The target is a DUF3630 family protein.

Target sequence: MHFGLERYQLAPCSVVLSLSEFDFDRFPQWGEVLLAQLPATLIEAQLDGDLHSWLIDFEDCRLLLKAEHYSEAVWLEPIDPVQSQAVMDYLAQLFERGFHLVV

Starting antibody Fv, numbered sequentially along its heavy (H:) and light (L:) chains: VH: EVQLVESGGGLVKPGGSLRLSCAASGFTDSVSLDHWVRQAPGKGLEWVSSINSFDGSTYYADSVKGRFTISRDNSGNSLFLQMNSLRVEDTAVYYCARTDRIEDGNEVYRAIINWGQGTLVTVSS VL: QSVLTQTPSASGTPGQRVTISCSGSRSFSGLRFIYWFQQFPGAAPQLLIYRNDKRHSGVPARFSGSKSDTSASLAISGLRSEDEAHYYCAAWDSSRNAYVFGGGTKVTVL

Predicted complex (target, then binder):
């Protein structure tokens, strides 16, 4: 599985990912491997119908990792965009270069 | 305005070693890619190496792997290229360059924006 | 083999449109973003175009970039004598974890 960067937008602040393949029902498995490879810590996981929303800690920044079923969208958004700018910049750069996930 | 200044170029015999430095002044971002790009006399640009300021990852052109080492001093805002086992074909002007942040509309991009003046490395018997 | 290939030269008279091409081997469509640099004799390169078609700050509107699945182009409309320089395309090649530069195109103003 391979992640790329779809776009990095300022408002609302988000890093939108592109994926080689998307399986919403297997997101918890993919998400855990992604977090281990970053690395990041899972704080809280929530599933609301067709939306996964994972609160994570990466480099002392609180982020939401989100995956939506019908749009097949995966993205990161910061809790505090100002405090998290360097982390978001790094993540956008990491995924822009291509990020291989071993599942 | 970011300014990049290379130093450490000179004349060296084949098989020798040389260490290039690049000092950055002005604005320094915590997230950047720093690059060495070389240009042999009368030739085009050739990427040599890059280092990521955030995670420390390094990248090398096949022509220099195992011979050149890129590094940086995070506190001193300096970039280095250690060049070992130098060959005549390594003769070039060596530029340091930086990939930096561009905000355009509601999107963020990155590109190589800042370049130093270059330092000449001559490898000759 | 992800070498970016440029024609070595192009020329025009003042006011003409000059187009520079950049193409790759079999993996060009995998290069998502093409950058263009201008280099005057004795000087470091300068960024002209990023993300295929976006002009860097201060670059005149007569410079434009484009990309297809097989090639990229830099166009200079209304050619001026100060546009005489070498022009390079570049990209990050994710399959090789490497930046690649094209061989360069010398633009001559007649």
């Amino acid at each position: 599985m391979h992640f790329g960067l779809e776009r990095y937008q300022l408002a609302p602040c988000s890093v939108v990912l592109s994926l080689s393949e998307f399986d919403f029902d297997r997101f918890p498995q993919w998400g855990e491997v992604l977090l281990a490879q970053l690395p990041a810590t899972l704080i809280e996981a929530q599933l609301d119908g067709d939306l996964h929303s994972w609160l994570i800690d990466f480099e002392d920044c609180r982020l939401l990792l989100k995956a939506e079923h019908y749009s097949e969208a995966v993205w990161l958004e910061p809790i505090d965009p100002v405090q998290s700018q360097a982390v978001m910049d790094y993540l956008a750069q990491l995924f822009e270069r291509g990020f291989h996930l071993v599942v | 305005e970011v300014q990049l200044v290379e130093s450490g170029g000179g004349l060296v015999k084949p098989g020798g070693s040389l260490r290039l430095s690049c000092a950055a002044s002005g604005f320094t971002d915590s997230v950047s890619l720093d690059h060495w790009v070389r240009q042999a006399p009368g030739k085009g640009l050739e990427w040599v190496s890059s280092i990521n300021s955030f995670d420390g990852s390094t990248y090398y052109a096949d022509s220099v792997k195992g011979r050149f080492t890129i590094s940086r001093d995070n506190s001193g805002n300096s970039l280095f290229l250690q060049m070992n086992s130098l060959r005549v074909e390594d003769t070039a002007v060596y530029y340091c360059a930086r990939t930096d942040r561009i905000e355009d509309g509601n999107e963020v991009y990155r590109a190589i924006i800042n370049w130093g003046q270059g330092t000449l490395v001559t490898v000759s018997s | 083999q992800s070498v970016l290939t440029q024609t070595p030269s192009a020329s025009g008279t003042p006011g003409q449109r000059v187009t520079i091409s950049c193409s790759g081997s079999r993996s060009f469509s995998g290069l998502r973003f093409i950058y263009w640099f201008q280099q005057f004799p004795g000087a470091a390169p300068q960024l002209l175009i990023y993300r295929n078609d976006k002009r860097h700050s201060g670059v005149p509107a007569r410079f434009s970039g484009s990309k297809s699945d097989t090639s990229a182009s830099l166009a200079i409309s209304g050619l001026r004598s100060e546009d005489e320089a070498h022009y390079y395309c570049a990209a990050w090649d994710s399959s090789r974890n490497a930046y690649v530069f094209g061989g360069g195109t010398k633009v001559t103003v007649l």

Every structure here is predicted, and every outcome is computed from those models rather than measured.

## Variant 1: H:Glu103

The CDR-H3 edit H:p.Glu103Ile underperforms the starting design in silico, so that design remains the baseline. Glutamate rests against target Leu10, whereas isoleucine only grazes it, and a new contact between H:Asn52 and target Tyr90 does not compensate. Reach may matter more here than hydrophobicity.

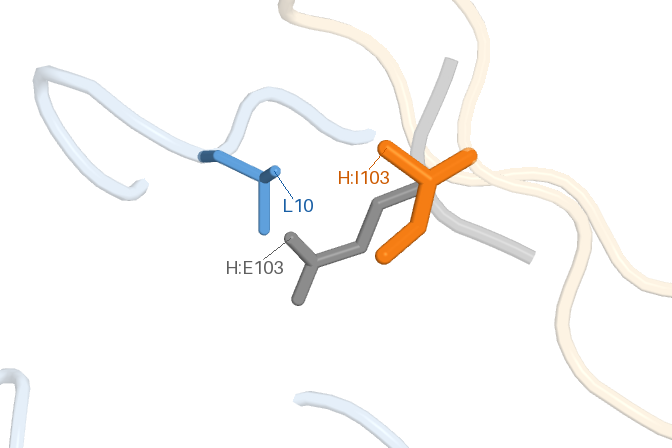
H:p.Glu103Ile beside target Leu10, with the old side chain gray, the new one orange and the target residue blue. In every panel, a dashed line is a polar contact in that particular model; the discussion ignores those that don't recur across predictions.

## Variant 2: H:Phe54

With H:p.Phe54Leu in CDR-H2, the design underperforms by a wide margin in silico. Phenylalanine lies against target Glu59 and Tyr90, but the leucine variant cannot be placed reliably. The broad aromatic face probably supplies packing that a smaller, branched side chain cannot.

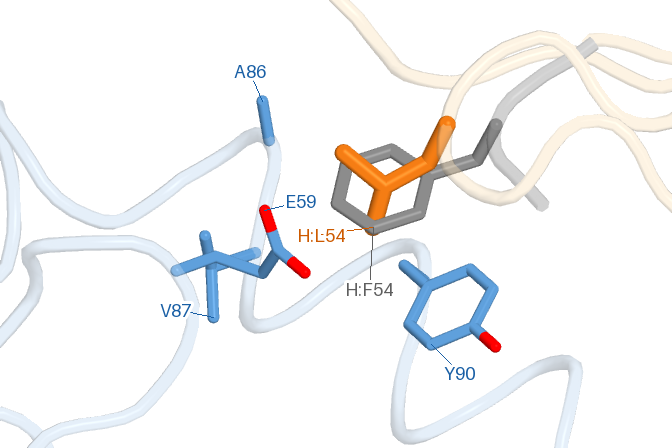
H:p.Phe54Leu with target Glu59, Ala86, Val87 and Tyr90.

## Variant 3: H:Gly105

H:p.Gly105Tyr, in CDR-H3, roughly matches the baseline in silico and is not kept. Glycine brushes target Leu10, and tyrosine finds no lasting partner, so the added ring appears to contribute nothing to the interface.

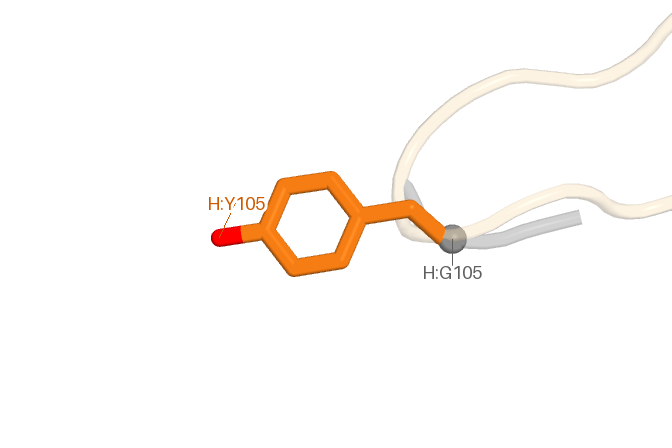
H:p.Gly105Tyr, with no target residue near enough to draw.

## Variant 4: H:Asp55

The CDR-H2 edit H:p.Asp55Tyr underperforms heavily in silico. Aspartate both touches and hydrogen-bonds to target Tyr90. Tyrosine still touches that ring and reaches target Phe58 and Glu59, but its hydrogen bond goes to Glu59. Elsewhere, H:Asn52 meets target Tyr90 and L:Arg32 bonds to target Ser18. These gains do not rescue the variant, suggesting that aspartate's size, charge or bond to Tyr90 matters more.

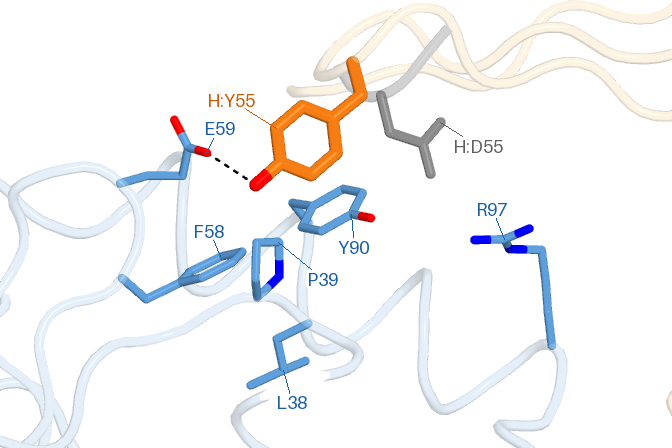
H:p.Asp55Tyr among target residues including Phe58, Glu59, Tyr90 and Arg97.

## Variant 5: H:Thr99

H:p.Thr99Gln, at the start of CDR-H3, outperforms in silico and becomes the baseline. Threonine has no stable target contact, while the longer glutamine just reaches Gln93 on the target helix. H:Phe54 gains contact with target Ala86 and L:Tyr35 hydrogen-bonds to target Glu96, although H:Tyr59 stops packing against target Arg97. With so little direct contact, the benefit may come from these surrounding adjustments.

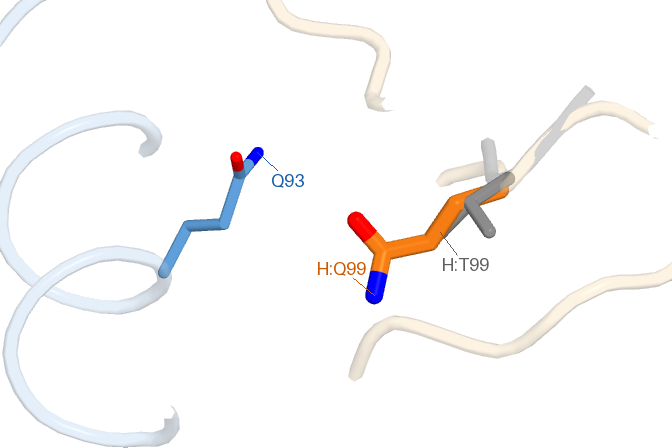
H:p.Thr99Gln beside target Gln93.

## Variant 6: H:Asp55 and H:Val108

Together, H:p.Asp55Phe in CDR-H2 and H:p.Val108Trp in CDR-H3 underperform severely in silico. In the baseline, the aspartate hydrogen-bonds to target Tyr90, while the valine pairs its backbone with target Tyr8 and sits against Tyr8 and Leu10. The variant yields no dependable binding geometry. Phenylalanine cannot make aspartate's hydrogen bond and tryptophan may crowd the target strand, but neither edit can be blamed alone.

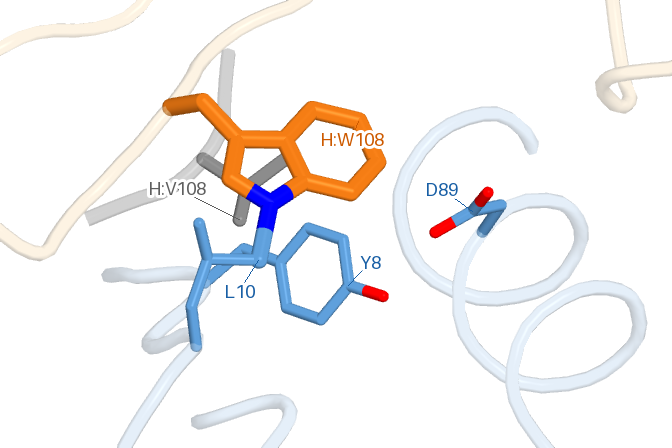
H:p.Val108Trp with target Tyr8, Leu10 and Asp89.

## Variant 7: H:Glu107

The design carrying H:p.Glu107Asn in CDR-H3 underperforms in silico. Glutamate lies along target Arg7, whereas asparagine only skims target Arg7, Tyr8 and Gln9. The edit removes both length and charge, and the shorter side chain plausibly covers this strand less well.

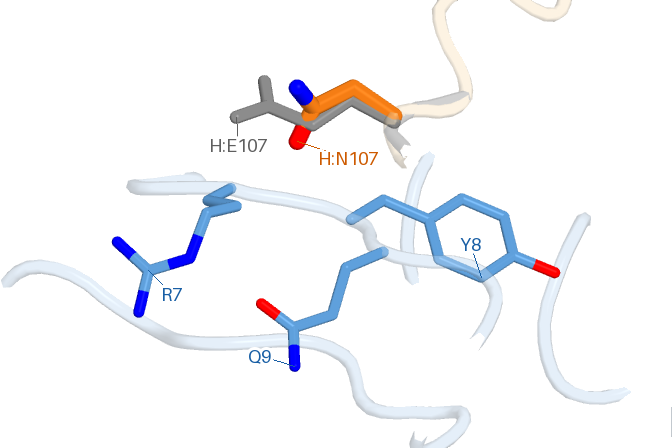
H:p.Glu107Asn alongside target Arg7, Tyr8 and Gln9.

## Variant 8: H:Asn52

In CDR-H2, H:p.Asn52Asp outperforms in silico and joins H:p.Thr99Gln in the baseline. Aspartate keeps asparagine's hydrogen bond to target Gln93, adds packing against target Tyr90 and Arg97, and forms a salt bridge with that arginine. A negative charge of nearly unchanged shape seems well suited to this basic spot.

Nearby, H:Asp55 also forms a salt bridge with target Arg97, H:Tyr59 regains its packing there, and H:Ser32 makes a backbone hydrogen bond to target Gln93. H:Phe54 loses contact with target Ala86.

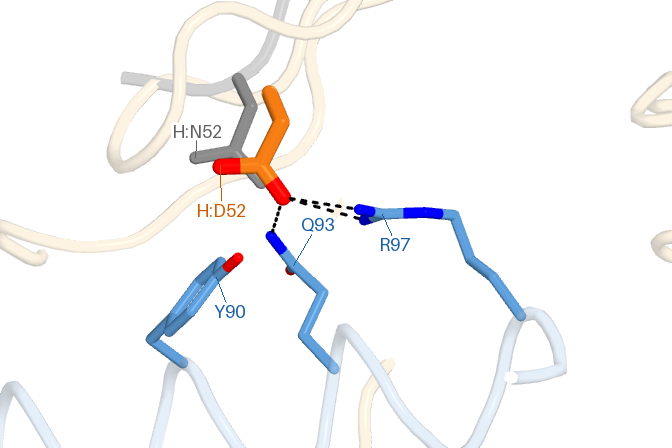
H:p.Asn52Asp with target Tyr90, Gln93 and Arg97.

## Variant 9: H:Leu33

H:p.Leu33Glu, in CDR-H1, underperforms the updated baseline in silico. Leucine lightly touches target Gln93 and Arg97. Glutamate forms a salt bridge with Arg97, and H:Gln99 and L:Ser94 gain hydrogen bonds to the same helix. However, H:Val31 loses its packing against target Asp89 and Tyr90, and H:Ser32 loses its backbone bond to target Gln93. Unsettling CDR-H1 apparently costs more than the charge pair returns.

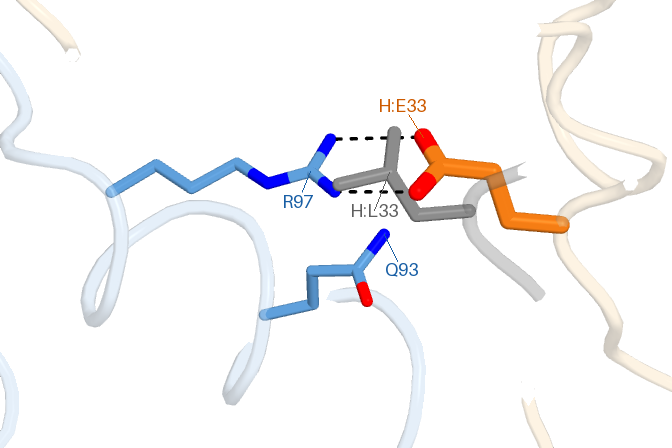
H:p.Leu33Glu beside target Gln93 and Arg97.

## Variant 10: H:Ser30 and H:Arg101

Pairing H:p.Ser30Tyr in CDR-H1 with H:p.Arg101Thr in CDR-H3 gives a design that underperforms in silico. Serine only brushes target Ala86, but arginine lies against target Gln85 and Asp89 and forms a salt bridge with the latter. Neither replacement holds a target contact, and H:Arg110 trades its own bridge to Asp89 for a hydrogen bond to target Gln93. Lost charge pairing is a plausible cause, though the edits are not tested separately.

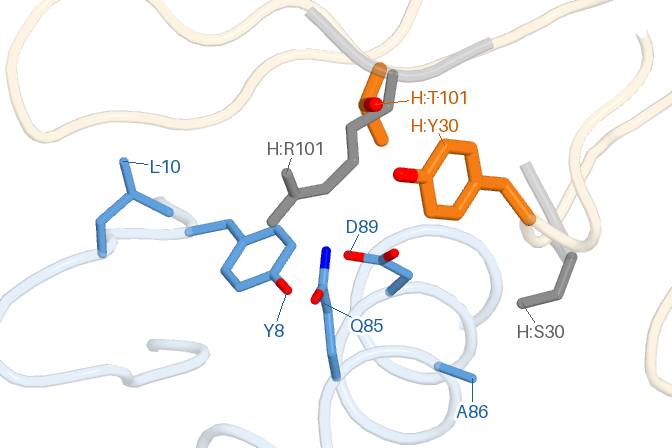
H:p.Arg101Thr and H:p.Ser30Tyr with target Tyr8, Leu10, Gln85, Ala86 and Asp89.

## Variant 11: H:Tyr59

The CDR-H2 edit H:p.Tyr59His makes little difference in silico, and the baseline keeps tyrosine. Packing and a hydrogen bond to target Arg97 give way to a glancing touch, with small contact gains and losses elsewhere. Tyrosine may be dispensable because other binder residues, including H:Asp52, already engage that arginine.

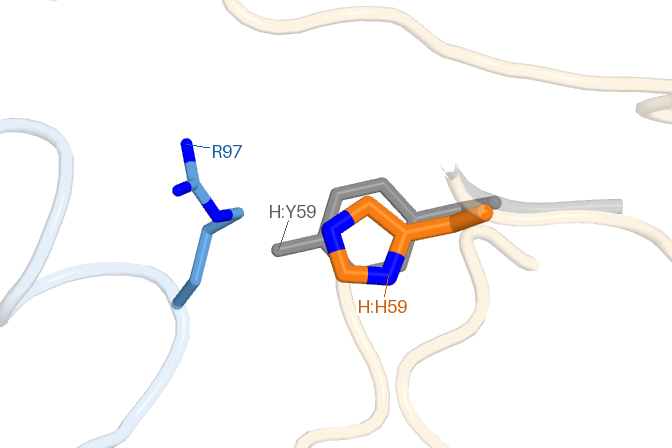
H:p.Tyr59His beside target Arg97.

## Variant 12: H:Asn106

H:p.Asn106Asp in CDR-H3 performs on a par with the baseline in silico and is not adopted. Both residues pair backbone to backbone with target Leu10, touch target Ala11 and hydrogen-bond to its backbone. Their similar shapes appear interchangeable here, whatever the charge.

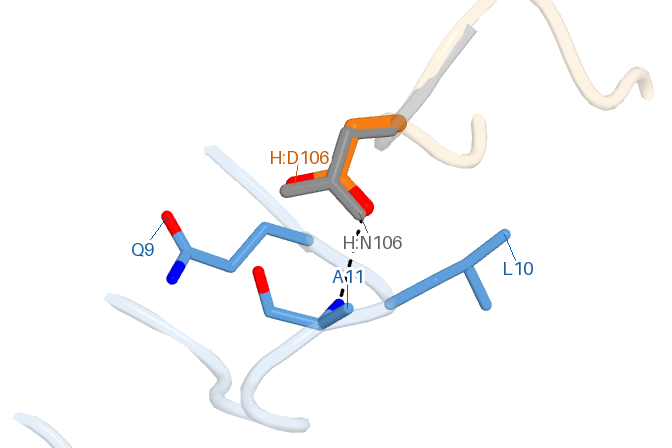
H:p.Asn106Asp with target Gln9, Leu10 and Ala11.

## Variant 13: H:Glu107

With H:p.Glu107Met in CDR-H3, performance in silico is about level, and the baseline stands. Methionine preserves glutamate's packing against target Arg7 and extends it to Gln9, while H:Arg101 and H:Arg110 loosen their contact with target Asp89. Read alongside the asparagine variant, this suggests that side-chain length matters more than negative charge at this position.

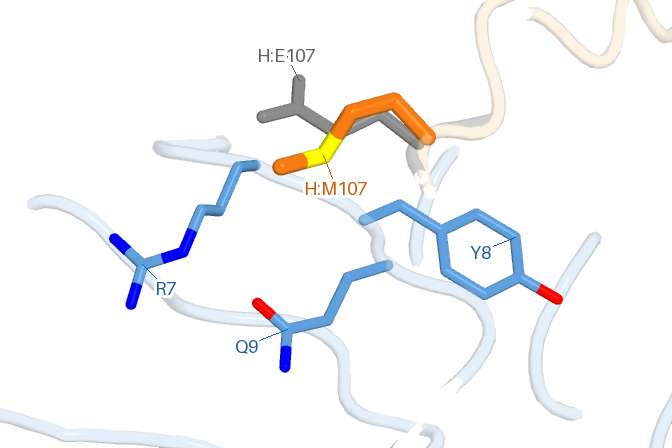
H:p.Glu107Met alongside target Arg7, Tyr8 and Gln9.

## Variant 14: H:Leu33

The CDR-H1 edit H:p.Leu33Ser underperforms in silico. Serine hydrogen-bonds to target Gln93 and Arg97, which leucine merely grazes. Yet H:Val31 and H:Asp52 lose their packing against target Tyr90, and H:Ser32 again loses its backbone bond to target Gln93. Both polar replacements gain direct bonds at their neighbors' expense, so leucine probably helps hold the loop in place.

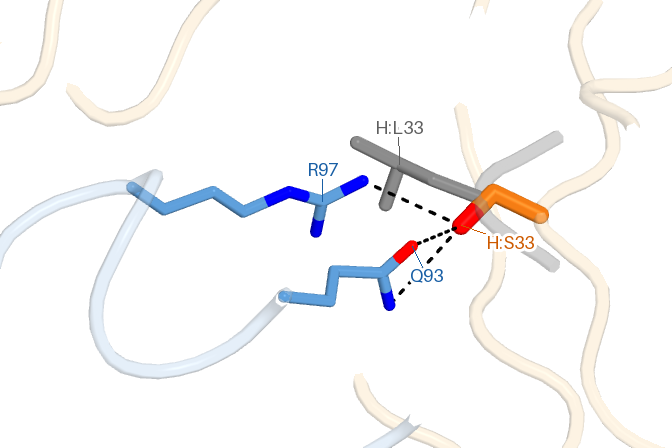
H:p.Leu33Ser beside target Gln93 and Arg97.

## Variant 15: H:Val31 and L:Trp92

The combination of H:p.Val31Arg in CDR-H1 and L:p.Trp92Tyr in CDR-L3 underperforms sharply in silico. Valine nestles against target Ala86, Asp89 and Tyr90, whereas arginine finds no stable contact despite the nearby acid. Tyrosine retains tryptophan's packing against target Arg97 but not the hydrogen bond to its backbone. H:Asp52 also loses packing against Arg97, and H:Asp55 loses its salt bridge there. The fit along the helix seems broadly disturbed, and each edit's share is unknown.

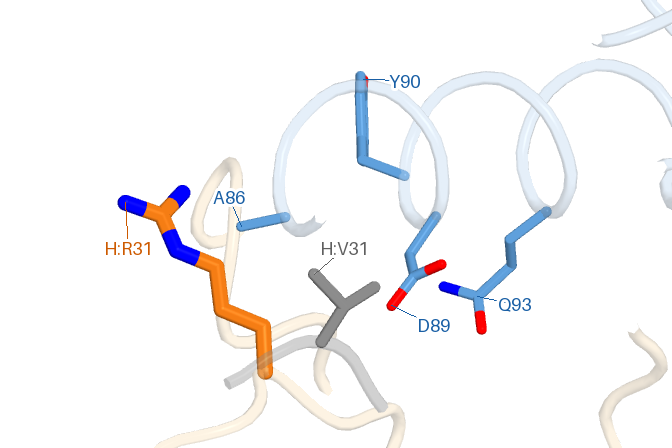
H:p.Val31Arg with target Ala86, Asp89, Tyr90 and Gln93.

## Variant 16: H:Asn106

In silico, H:p.Asn106Ser in CDR-H3 is comparable to the baseline, which stays unchanged. Serine gives up asparagine's contacts with target Ala11 but retains the backbone pairing with target Leu10. Nearby, H:Glu103 loses its packing against Leu10 and H:Glu107 gains some against target Gln9. As with aspartate, the preserved main-chain bond may explain the tolerance.

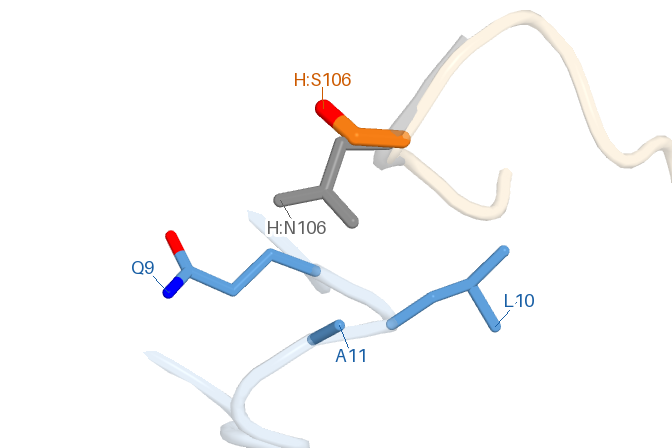
H:p.Asn106Ser with target Gln9, Leu10 and Ala11.

## Variant 17: H:Arg110 and L:Arg51

H:p.Arg110Phe in CDR-H3 and L:p.Arg51Ser in CDR-L2 together outperform the baseline in silico, and both are kept. H:Arg110 forms a salt bridge with target Asp89 and touches target Gln93. Phenylalanine gives up the bridge but lies against target Tyr8, Asp89 and Gln93, spanning strand and helix. L:Arg51 hydrogen-bonds to the backbone of target Glu6, while serine has no persistent partner.

Hydrogen bonds to target Gln93 also rearrange: H:Gln99 and the H:Val31 backbone gain them, while H:Asp52 and the H:Ser32 backbone lose theirs. The ring's fit may help, as may the removal of positive charge, but neither edit can take the credit alone.

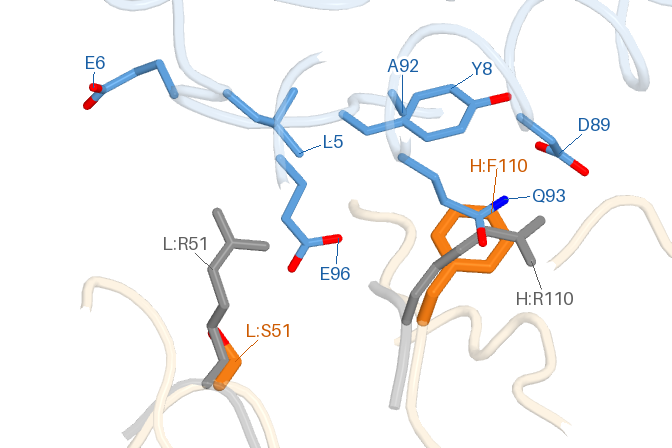
H:p.Arg110Phe and L:p.Arg51Ser among target residues including Glu6, Tyr8, Asp89, Gln93 and Glu96.

## The resulting design

The best design is variant 17, which carries H:p.Asn52Asp, H:p.Thr99Gln, H:p.Arg110Phe and L:p.Arg51Ser. It far outperforms the starting design in silico, and its interface is predicted with confidence.

Final sequence: VH: EVQLVESGGGLVKPGGSLRLSCAASGFTDSVSLDHWVRQAPGKGLEWVSSIDSFDGSTYYADSVKGRFTISRDNSGNSLFLQMNSLRVEDTAVYYCARQDRIEDGNEVYFAIINWGQGTLVTVSS VL: QSVLTQTPSASGTPGQRVTISCSGSRSFSGLRFIYWFQQFPGAAPQLLIYSNDKRHSGVPARFSGSKSDTSASLAISGLRSEDEAHYYCAAWDSSRNAYVFGGGTKVTVL

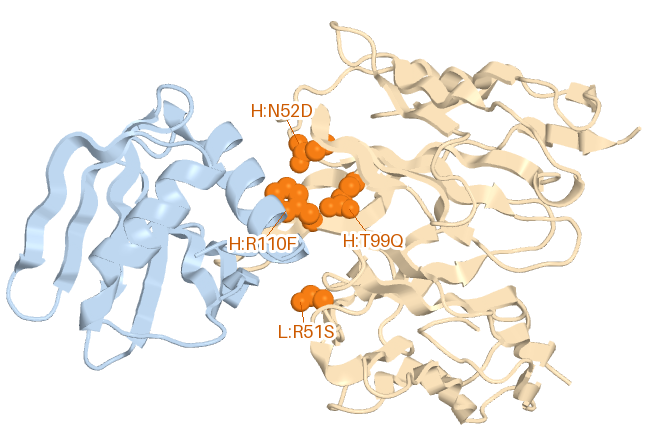
The whole final complex, with the target pale blue, the binder pale orange and side chains that differ from the start as orange spheres.

## What the predictions favor

The predictions favor a binder that holds both the target helix from Gln85 to Arg97 and the strand and loop around target Tyr8 and Leu10. Around target Tyr90, they prefer an aromatic ring at H:54 and aspartate at H:55, with compact H:Val31 alongside. Target Arg97 suits an aspartate at H:52, supported by L:Trp92 and hydrophobic H:Leu33. Glutamine at H:99 reaches target Gln93, H:Arg101 pairs with target Asp89, and L:Phe33 and L:Tyr35 meet target Glu96.

Along the strand and loop, the modelled interface relies on backbone bonds from H:106 and H:Val108. Asparagine, aspartate and serine all serve at H:106, while H:103 and H:107 appear to need long side chains. Phenylalanine at H:110 links strand to helix and is favored together with serine at L:51.

The predictions argue against leucine at H:54, an aromatic at H:55, polar residues at H:33 and shorter side chains at H:103 or H:107. Replacing H:Val31, H:Arg101, H:Val108 or L:Trp92 also looks risky, though that evidence comes only from paired edits. An extra hydrogen bond or salt bridge is no sure gain when it displaces existing contacts around target Tyr90.